Our target was the Type II toxin-antitoxin system HicB family antitoxin from Streptomyces.

Target sequence: MKGEVTENNIYHAIATREDAHWVVAINDLPEGLVGVTQGRTWSEARKMAADVVALLLEIPEESFEVVMRPSDPEMADAIITAEKAKEEAELANKAAVEAMAAAARTLTRKATVRDAGSMLGVSHQYIAKLAPRGS

Starting minibinder sequence: SKKKKYLLKLLLGNLQQVASGDGDLYKDIVEEIKKTDDAKEAIEELEKKGKPLSPSQALFIAALISIKKNFKPSEEEIQDVFKEVQ

Backbone model:
Amino acid sequence: MKGEVTENNIYHAIATREDAHWVVAINDLPEGLVGVTQGRTWSEARKMAADVVALLLEIPEESFEVVMRPSDPEMADAIITAEKAKEEAELANKAAVEAMAAAARTLTRKATVRDAGSMLGVSHQYIAKLAPRGS
Amino acid sequence: SKKKKYLLKLLLGNLQQVASGDGDLYKDIVEEIKKTDDAKEAIEELEKKGKPLSPSQALFIAALISIKKNFKPSEEEIQDVFKEVQ
């Protein structure tokens, strides 16, 4: 499978910085089609890449996504590292919210909402939100 | 169709930008694209004229050849778009 899109219609693209422009090579196109464009900004270059895909394949712009990466490996590695760190932070935050909700439910079975808030360092309104029926 | 003309305008305009204002290179590329359906051949002929092509310029040439092969615009249509982009 040469990167042909299945359900989400994702087309990968590589952007190279050349002087004042990003030149974009579009991957995952059907055989025999070559998609290239450029833009002055990252956002413009991605938009132009999406326009080219829509025109070449005669599909609506909303039916697919262009996922663009820089060709420069230092830039690509920096983006990957930042994205991984962001994902890890999001997972940790979700786990903390879930742990806080479980604590609020446990504490309010044996203490007032006011006391549970003080014990956990949050407002009693937040405790009530996390444990709305004394759950 | 009108979609093919728009794609040509887009690619030729983008090529003009990456050619950095070298009007002779741009004109030579348009002429080679009219002569052949083979991107490698077009690139080789341009390099014979003493103008080394950047990787990006070669990619745009390949994209223009792909449009020509798949959508078959006439030479007049190509020339008209070339004039409009200038």

The structures and binding effects that follow, however plausible, were computed and not measured.

## Trial 1: A62N and A63K

Here A62N with A63K sharply lowered predicted binding. On the binder's fourth helix, Ala63 had rested against target Val34 and Val36, while Ala62 grazed Val34. The mutant could not be placed reliably on the target. A long, charged lysine probably suited those valines poorly, though neither mutation was tested alone. The starting design remained the parent, meaning the best design so far.

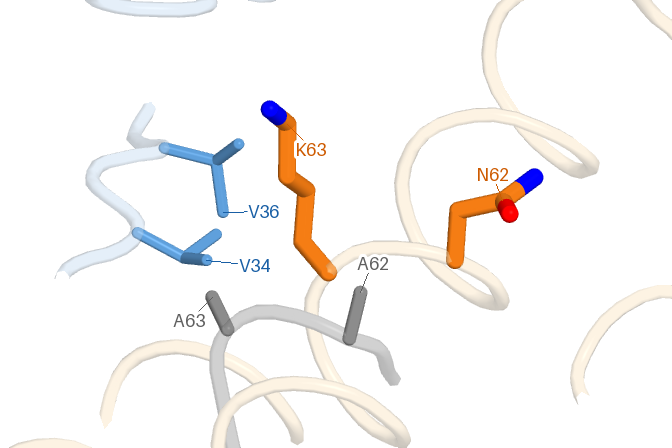
A63K and A62N beside target Val34 and Val36, with old side chains gray, new ones orange and target residues blue. Dashes in these pictures mark polar contacts in a single prediction; the discussion ignores those that don't recur across predictions.

## Trial 2: K5N

With K5N, predicted affinity stayed about where it was. Neither lysine nor asparagine at this position in the binder's first helix made lasting contact with the target, which probably explained the indifference. The parent was kept.

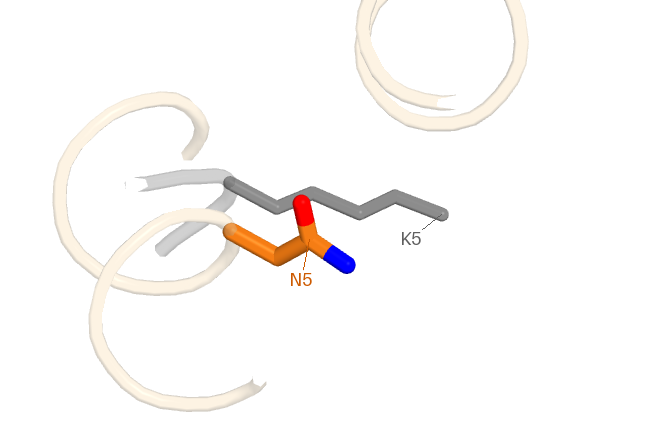
K5N, with no target residue near enough to draw.

## Trial 3: I67V

Carrying I67V, the binder was essentially unchanged in predicted binding. Both side chains only brushed target Leu56. Elsewhere, binder Gln17 gained a hydrogen bond to target Gln38, and binder Leu10 lost contact with target Met48. The mutation was not adopted.

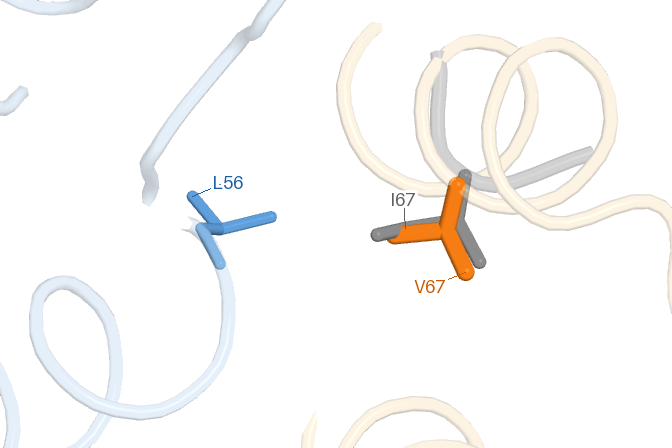
I67V near target Leu56.

## Trial 4: L59F and A62M

L59F with A62M yielded a binder expected to grip less firmly than the parent. Binder Leu59 had leaned on target Val36, with Ala62 just reaching target Val34. No dependable bound arrangement emerged, and the pair was dropped. Both replacements were hydrophobic but larger, so crowding was a possible cause.

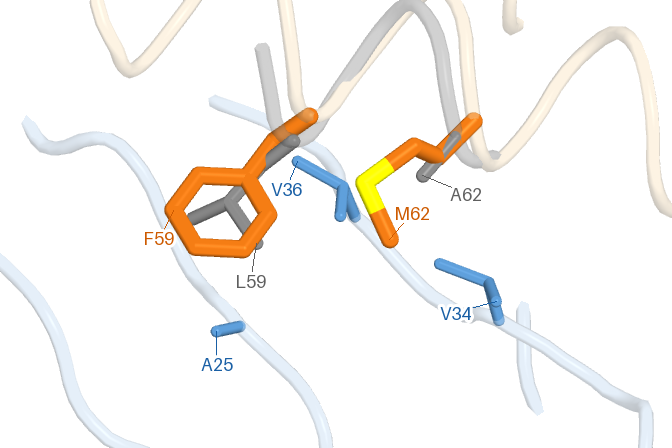
L59F and A62M near target Ala25, Val34 and Val36.

## Trial 5: S20Y and F60K

The variant with S20Y and F60K was predicted to bind less tightly than the parent. Binder Ser20, in a loop, had hardly met target Asp19, whereas binder Phe60 had covered target Val23, Val36, Thr37 and Gln38. Trading that broad ring for a charge seemed the likelier culprit, but the mutant's placement was uncertain. Neither mutation was kept.

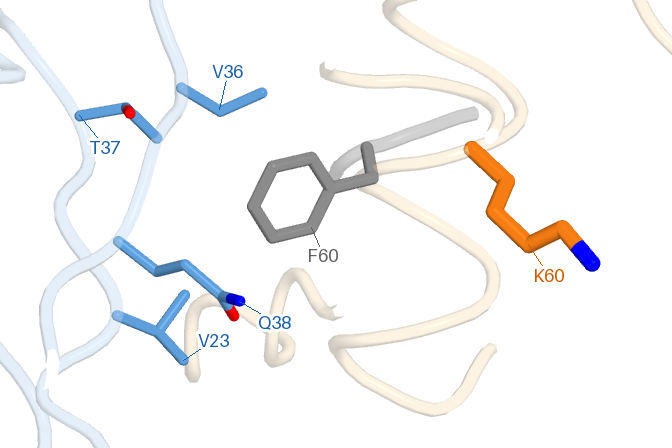
F60K with target Val23, Val36, Thr37 and Gln38.

## Trial 6: L10Y and F71L

Here L10Y with F71L lowered computed binding, and the parent stayed. Binder Leu10 had touched target Met48, and binder Phe71 target Leu56. Tyrosine might have been too bulky, or leucine too small, but there was no trustworthy model of the new contacts to settle it.

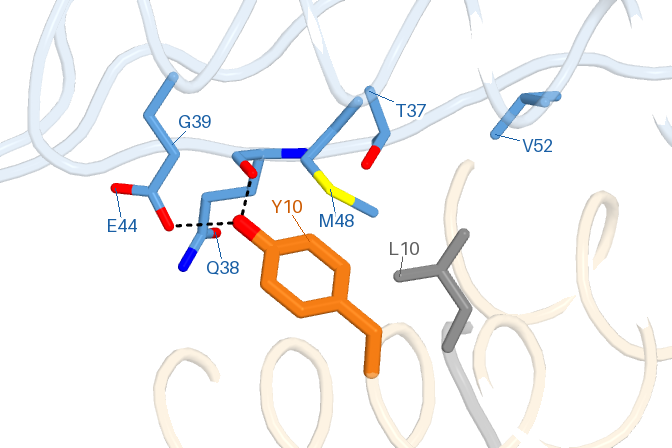
L10Y near target Thr37, Gln38, Met48 and Val52.

## Trial 7: L7K and F71G

With L7K and F71G, expected affinity fell steeply. Binder Leu7 had nestled against target Leu55 and Leu56, and binder Phe71 against the latter. The mutant found no convincing placement and was discarded. Adding a charge and removing a ring plausibly stripped these helical leucines of their hydrophobic partners.

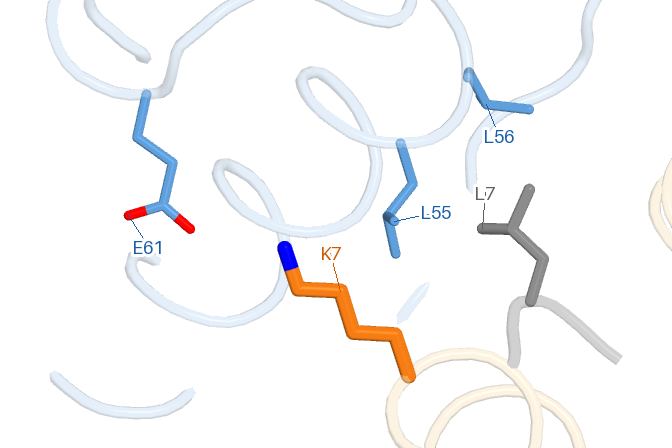
L7K, laid onto the parent's pose, near target Leu55, Leu56 and Glu61.

## Trial 8: L7V

Carrying just L7V, the binder was impaired in predicted binding, so the parent stood. Where leucine had reached target Leu55 and Leu56, valine's contacts could not be established. Valine is shorter and less comfortable in a helix, suggesting that hydrophobicity alone was not enough here.

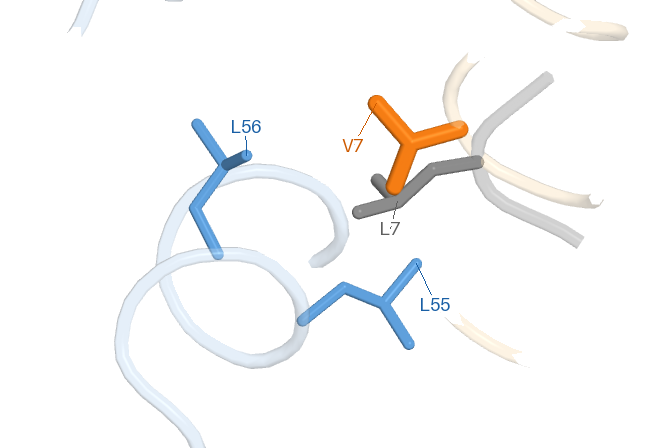
L7V beside target Leu55 and Leu56.

## Trial 9: F60M and S66R

F60M with S66R yielded a binder modelled to hold on far less firmly. Binder Phe60 had spanned the target's strands, and binder Ser66 had hydrogen-bonded to the backbone of target Gly32 and Val34. The new arrangement was unresolved, but losing the flat ring or forcing arginine into a close backbone contact could each have hurt. Both were dropped.

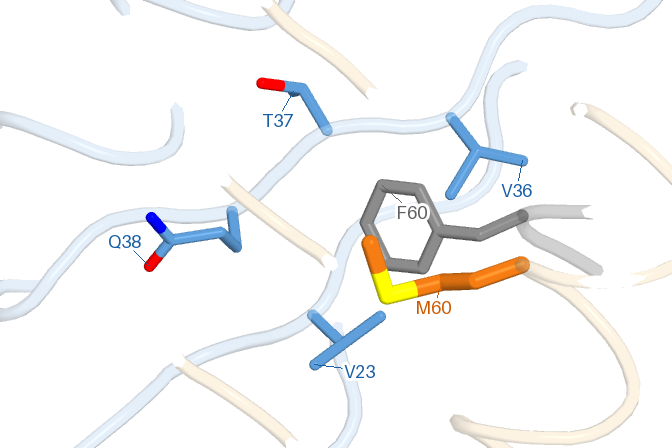
F60M with target Val23, Val36, Thr37 and Gln38.

## Trial 10: N14D and I67A

The variant with N14D and I67A was predicted to bind more tightly, and it became the parent. Binder Asp14 kept asparagine's hydrogen bonds to target Thr37 and Gln38 and added packing against Thr37. Binder Ala67 gave up isoleucine's faint touch on target Leu56. Meanwhile, binder Gln17 settled against target Gln38, and binder Ala63 left target Val34. The carboxylate may have accepted hydrogen bonds more strongly, although neither mutation could be credited separately.

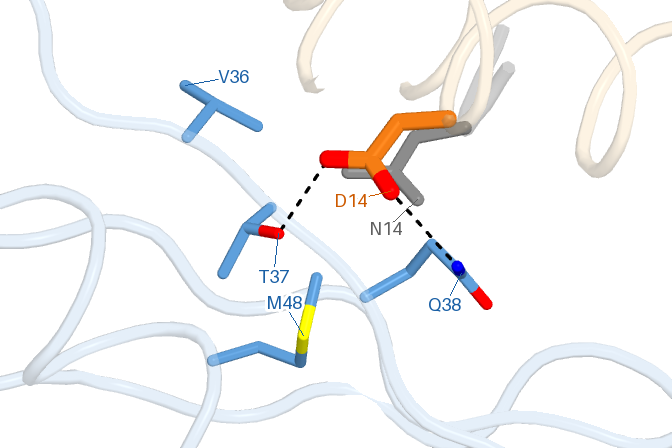
N14D near target Val36, Thr37, Gln38 and Met48.

## Trial 11: Y6K

Here Y6K raised predicted binding and was carried forward. Like tyrosine, the lysine lay against target Leu55, presumably through its hydrocarbon stem, and binder Lys3 picked up contact with target Glu58. Extra positive charge may have suited this acidic stretch of the target, though Lys6 showed no salt bridge.

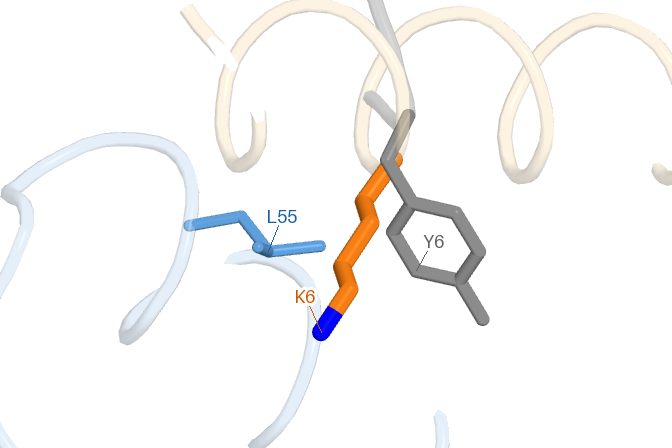
Y6K beside target Leu55.

## Trial 12: K3R

With K3R, computed affinity held roughly steady. Arginine met target Leu55 and Glu58 just as lysine had, so either long, positive side chain seemed to serve. The parent kept Lys3.

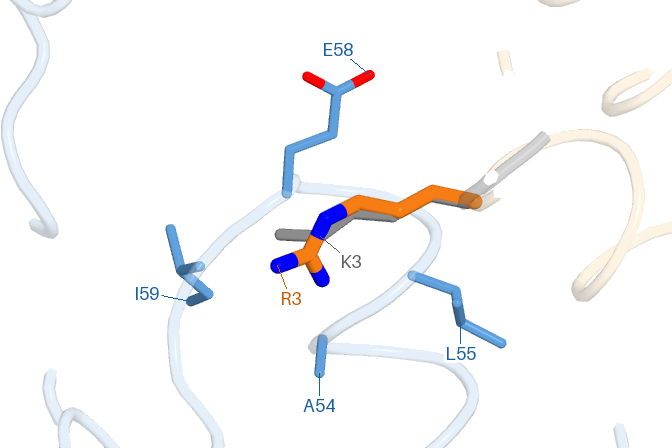
K3R near target Leu55 and Glu58.

## Trial 13: K3R and L7E

Carrying K3R and L7E, the binder was severely impaired in predicted binding and was set aside. Binder Arg3 added a salt bridge to target Glu58, and Glu7 still lay against target Leu55 and Leu56. Farther off, among other shifts, binder Ser66 lost its hydrogen bond to target Val34. Because K3R alone had been neutral, the loss pointed to L7E, probably through the cost of burying a charge against leucines.

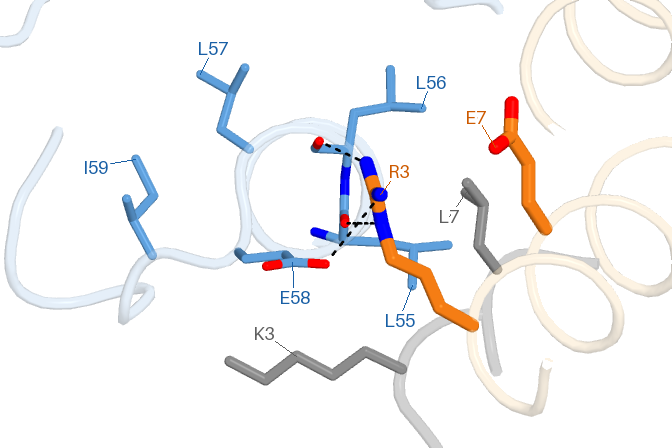
K3R and L7E near target Leu55, Leu56 and Glu58.

## Trial 14: Q17I and N70V

Q17I with N70V yielded a binder expected to grip more firmly, and this became the parent. Binder Gln17 had touched target His21 and Gln38, while isoleucine kept only Gln38. Binder Val70 lost asparagine's hydrogen bond to the backbone of target Gly32 and now only skimmed target Leu33. These thinner contacts did not explain the gain.

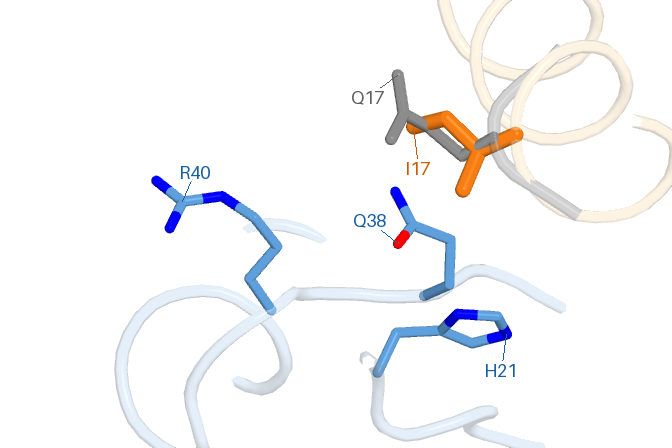
Q17I near target His21, Gln38 and Arg40.

## Trial 15: L10F and D14N

The variant with L10F and D14N was predicted to bind less tightly and was not kept. Binder Leu10 had contacted target Met48 and Val52, and phenylalanine also reached Thr37, Asp51 and Leu55. Yet binder Lys3 lost target Leu55 and binder Phe60 lost target Val23, as though the ring had nudged the partners apart. Binder Asn14 retained the hydrogen bonds but no longer packed against target Thr37, so either mutation could have contributed.

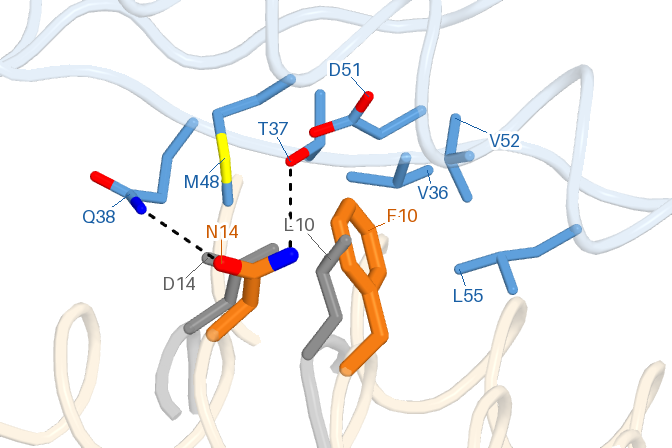
L10F and D14N near target Thr37, Gln38, Met48, Asp51, Val52 and Leu55.

## Trial 16: L10K and S66K

Here L10K with S66K greatly lowered modelled binding, leaving the parent in place. Binder Lys10 hydrogen-bonded to target Thr37 but brought a charge beside hydrophobic Met48 and Val52. Binder Lys66 touched target Gly32 and Val34 without serine's backbone hydrogen bond. Binder Phe60 and Ala63 also lost contacts, suggesting that one or both lysines disturbed the central fit.

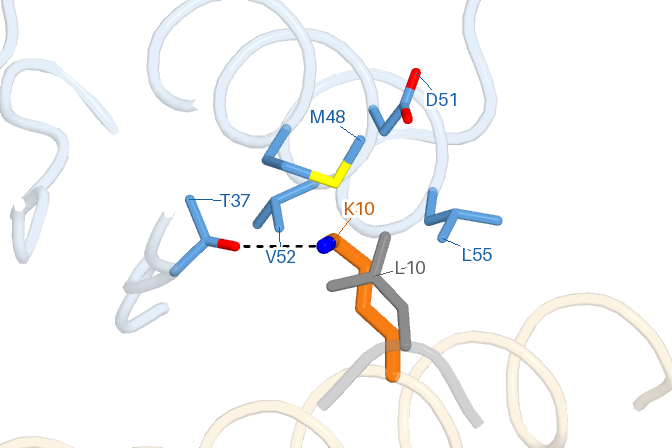
L10K near target Thr37, Met48 and Val52.

## Trial 17: D14N and A63S

With D14N and A63S, predicted affinity dropped steeply, and neither was retained. Binder Asn14 again lost packing against target Thr37. Where binder Ala63 had simply rested on target Val36, serine touched both Val34 and Val36 and hydrogen-bonded to their backbone. Those bonds may not have repaid the cost of taking a hydroxyl out of water, although serine's share of the loss was not isolated.

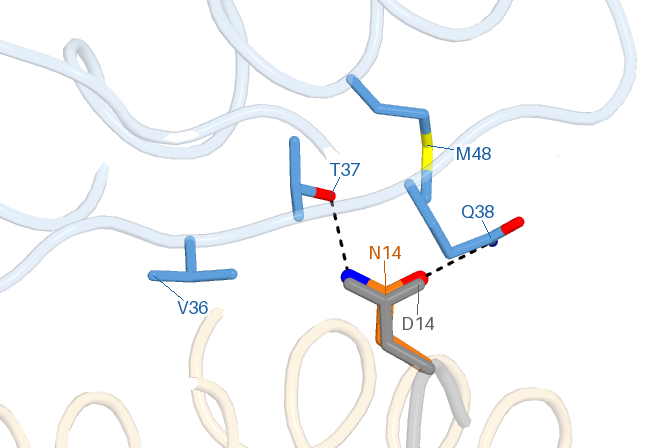
D14N near target Val36, Thr37, Gln38 and Met48.

## What the predictions favored

The best design carried Y6K, N14D, Q17I, I67A and N70V, and its predicted binding was far better than the starting design's.

Final sequence: SKKKKKLLKLLLGDLQIVASGDGDLYKDIVEEIKKTDDAKEAIEELEKKGKPLSPSQALFIAALISAKKVFKPSEEEIQDVFKEVQ

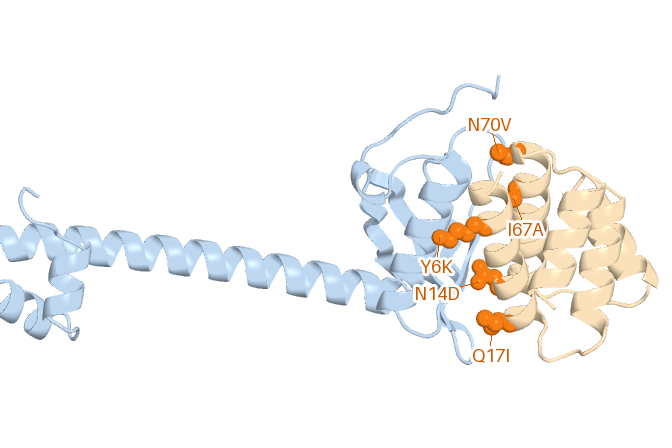
The final complex, with the target pale blue, the binder pale orange and side chains that differ from the start as orange spheres.

So what did this target want? On the binder's first helix, the predictions favored leucines at positions 7 and 10, facing the hydrophobic patch of target Met48, Val52, Leu55 and Leu56. Beside them, they favored long, positive side chains at binder positions 3 and 6. Binder Asp14 hydrogen-bonded to target Thr37 and Gln38, and binder Ile17 lay against that glutamine, though each arrived with a companion mutation.

On the fourth helix, the favored binder kept aromatic Phe60 across the target's strands, with Leu59 and small Ala63 against target Val36. Its Ser66 hydrogen-bonded to the backbone of target Val34, and its Ser56, never varied, to target Glu18.

The predictions argued against shortening binder Leu7 or giving it a charge. Less directly, through paired mutations, they discouraged charge at binder positions 10, 60, 63 and 66, extra bulk at 10, 59 and 62, a hydroxyl at 63, and loss of the rings at 60 and 71.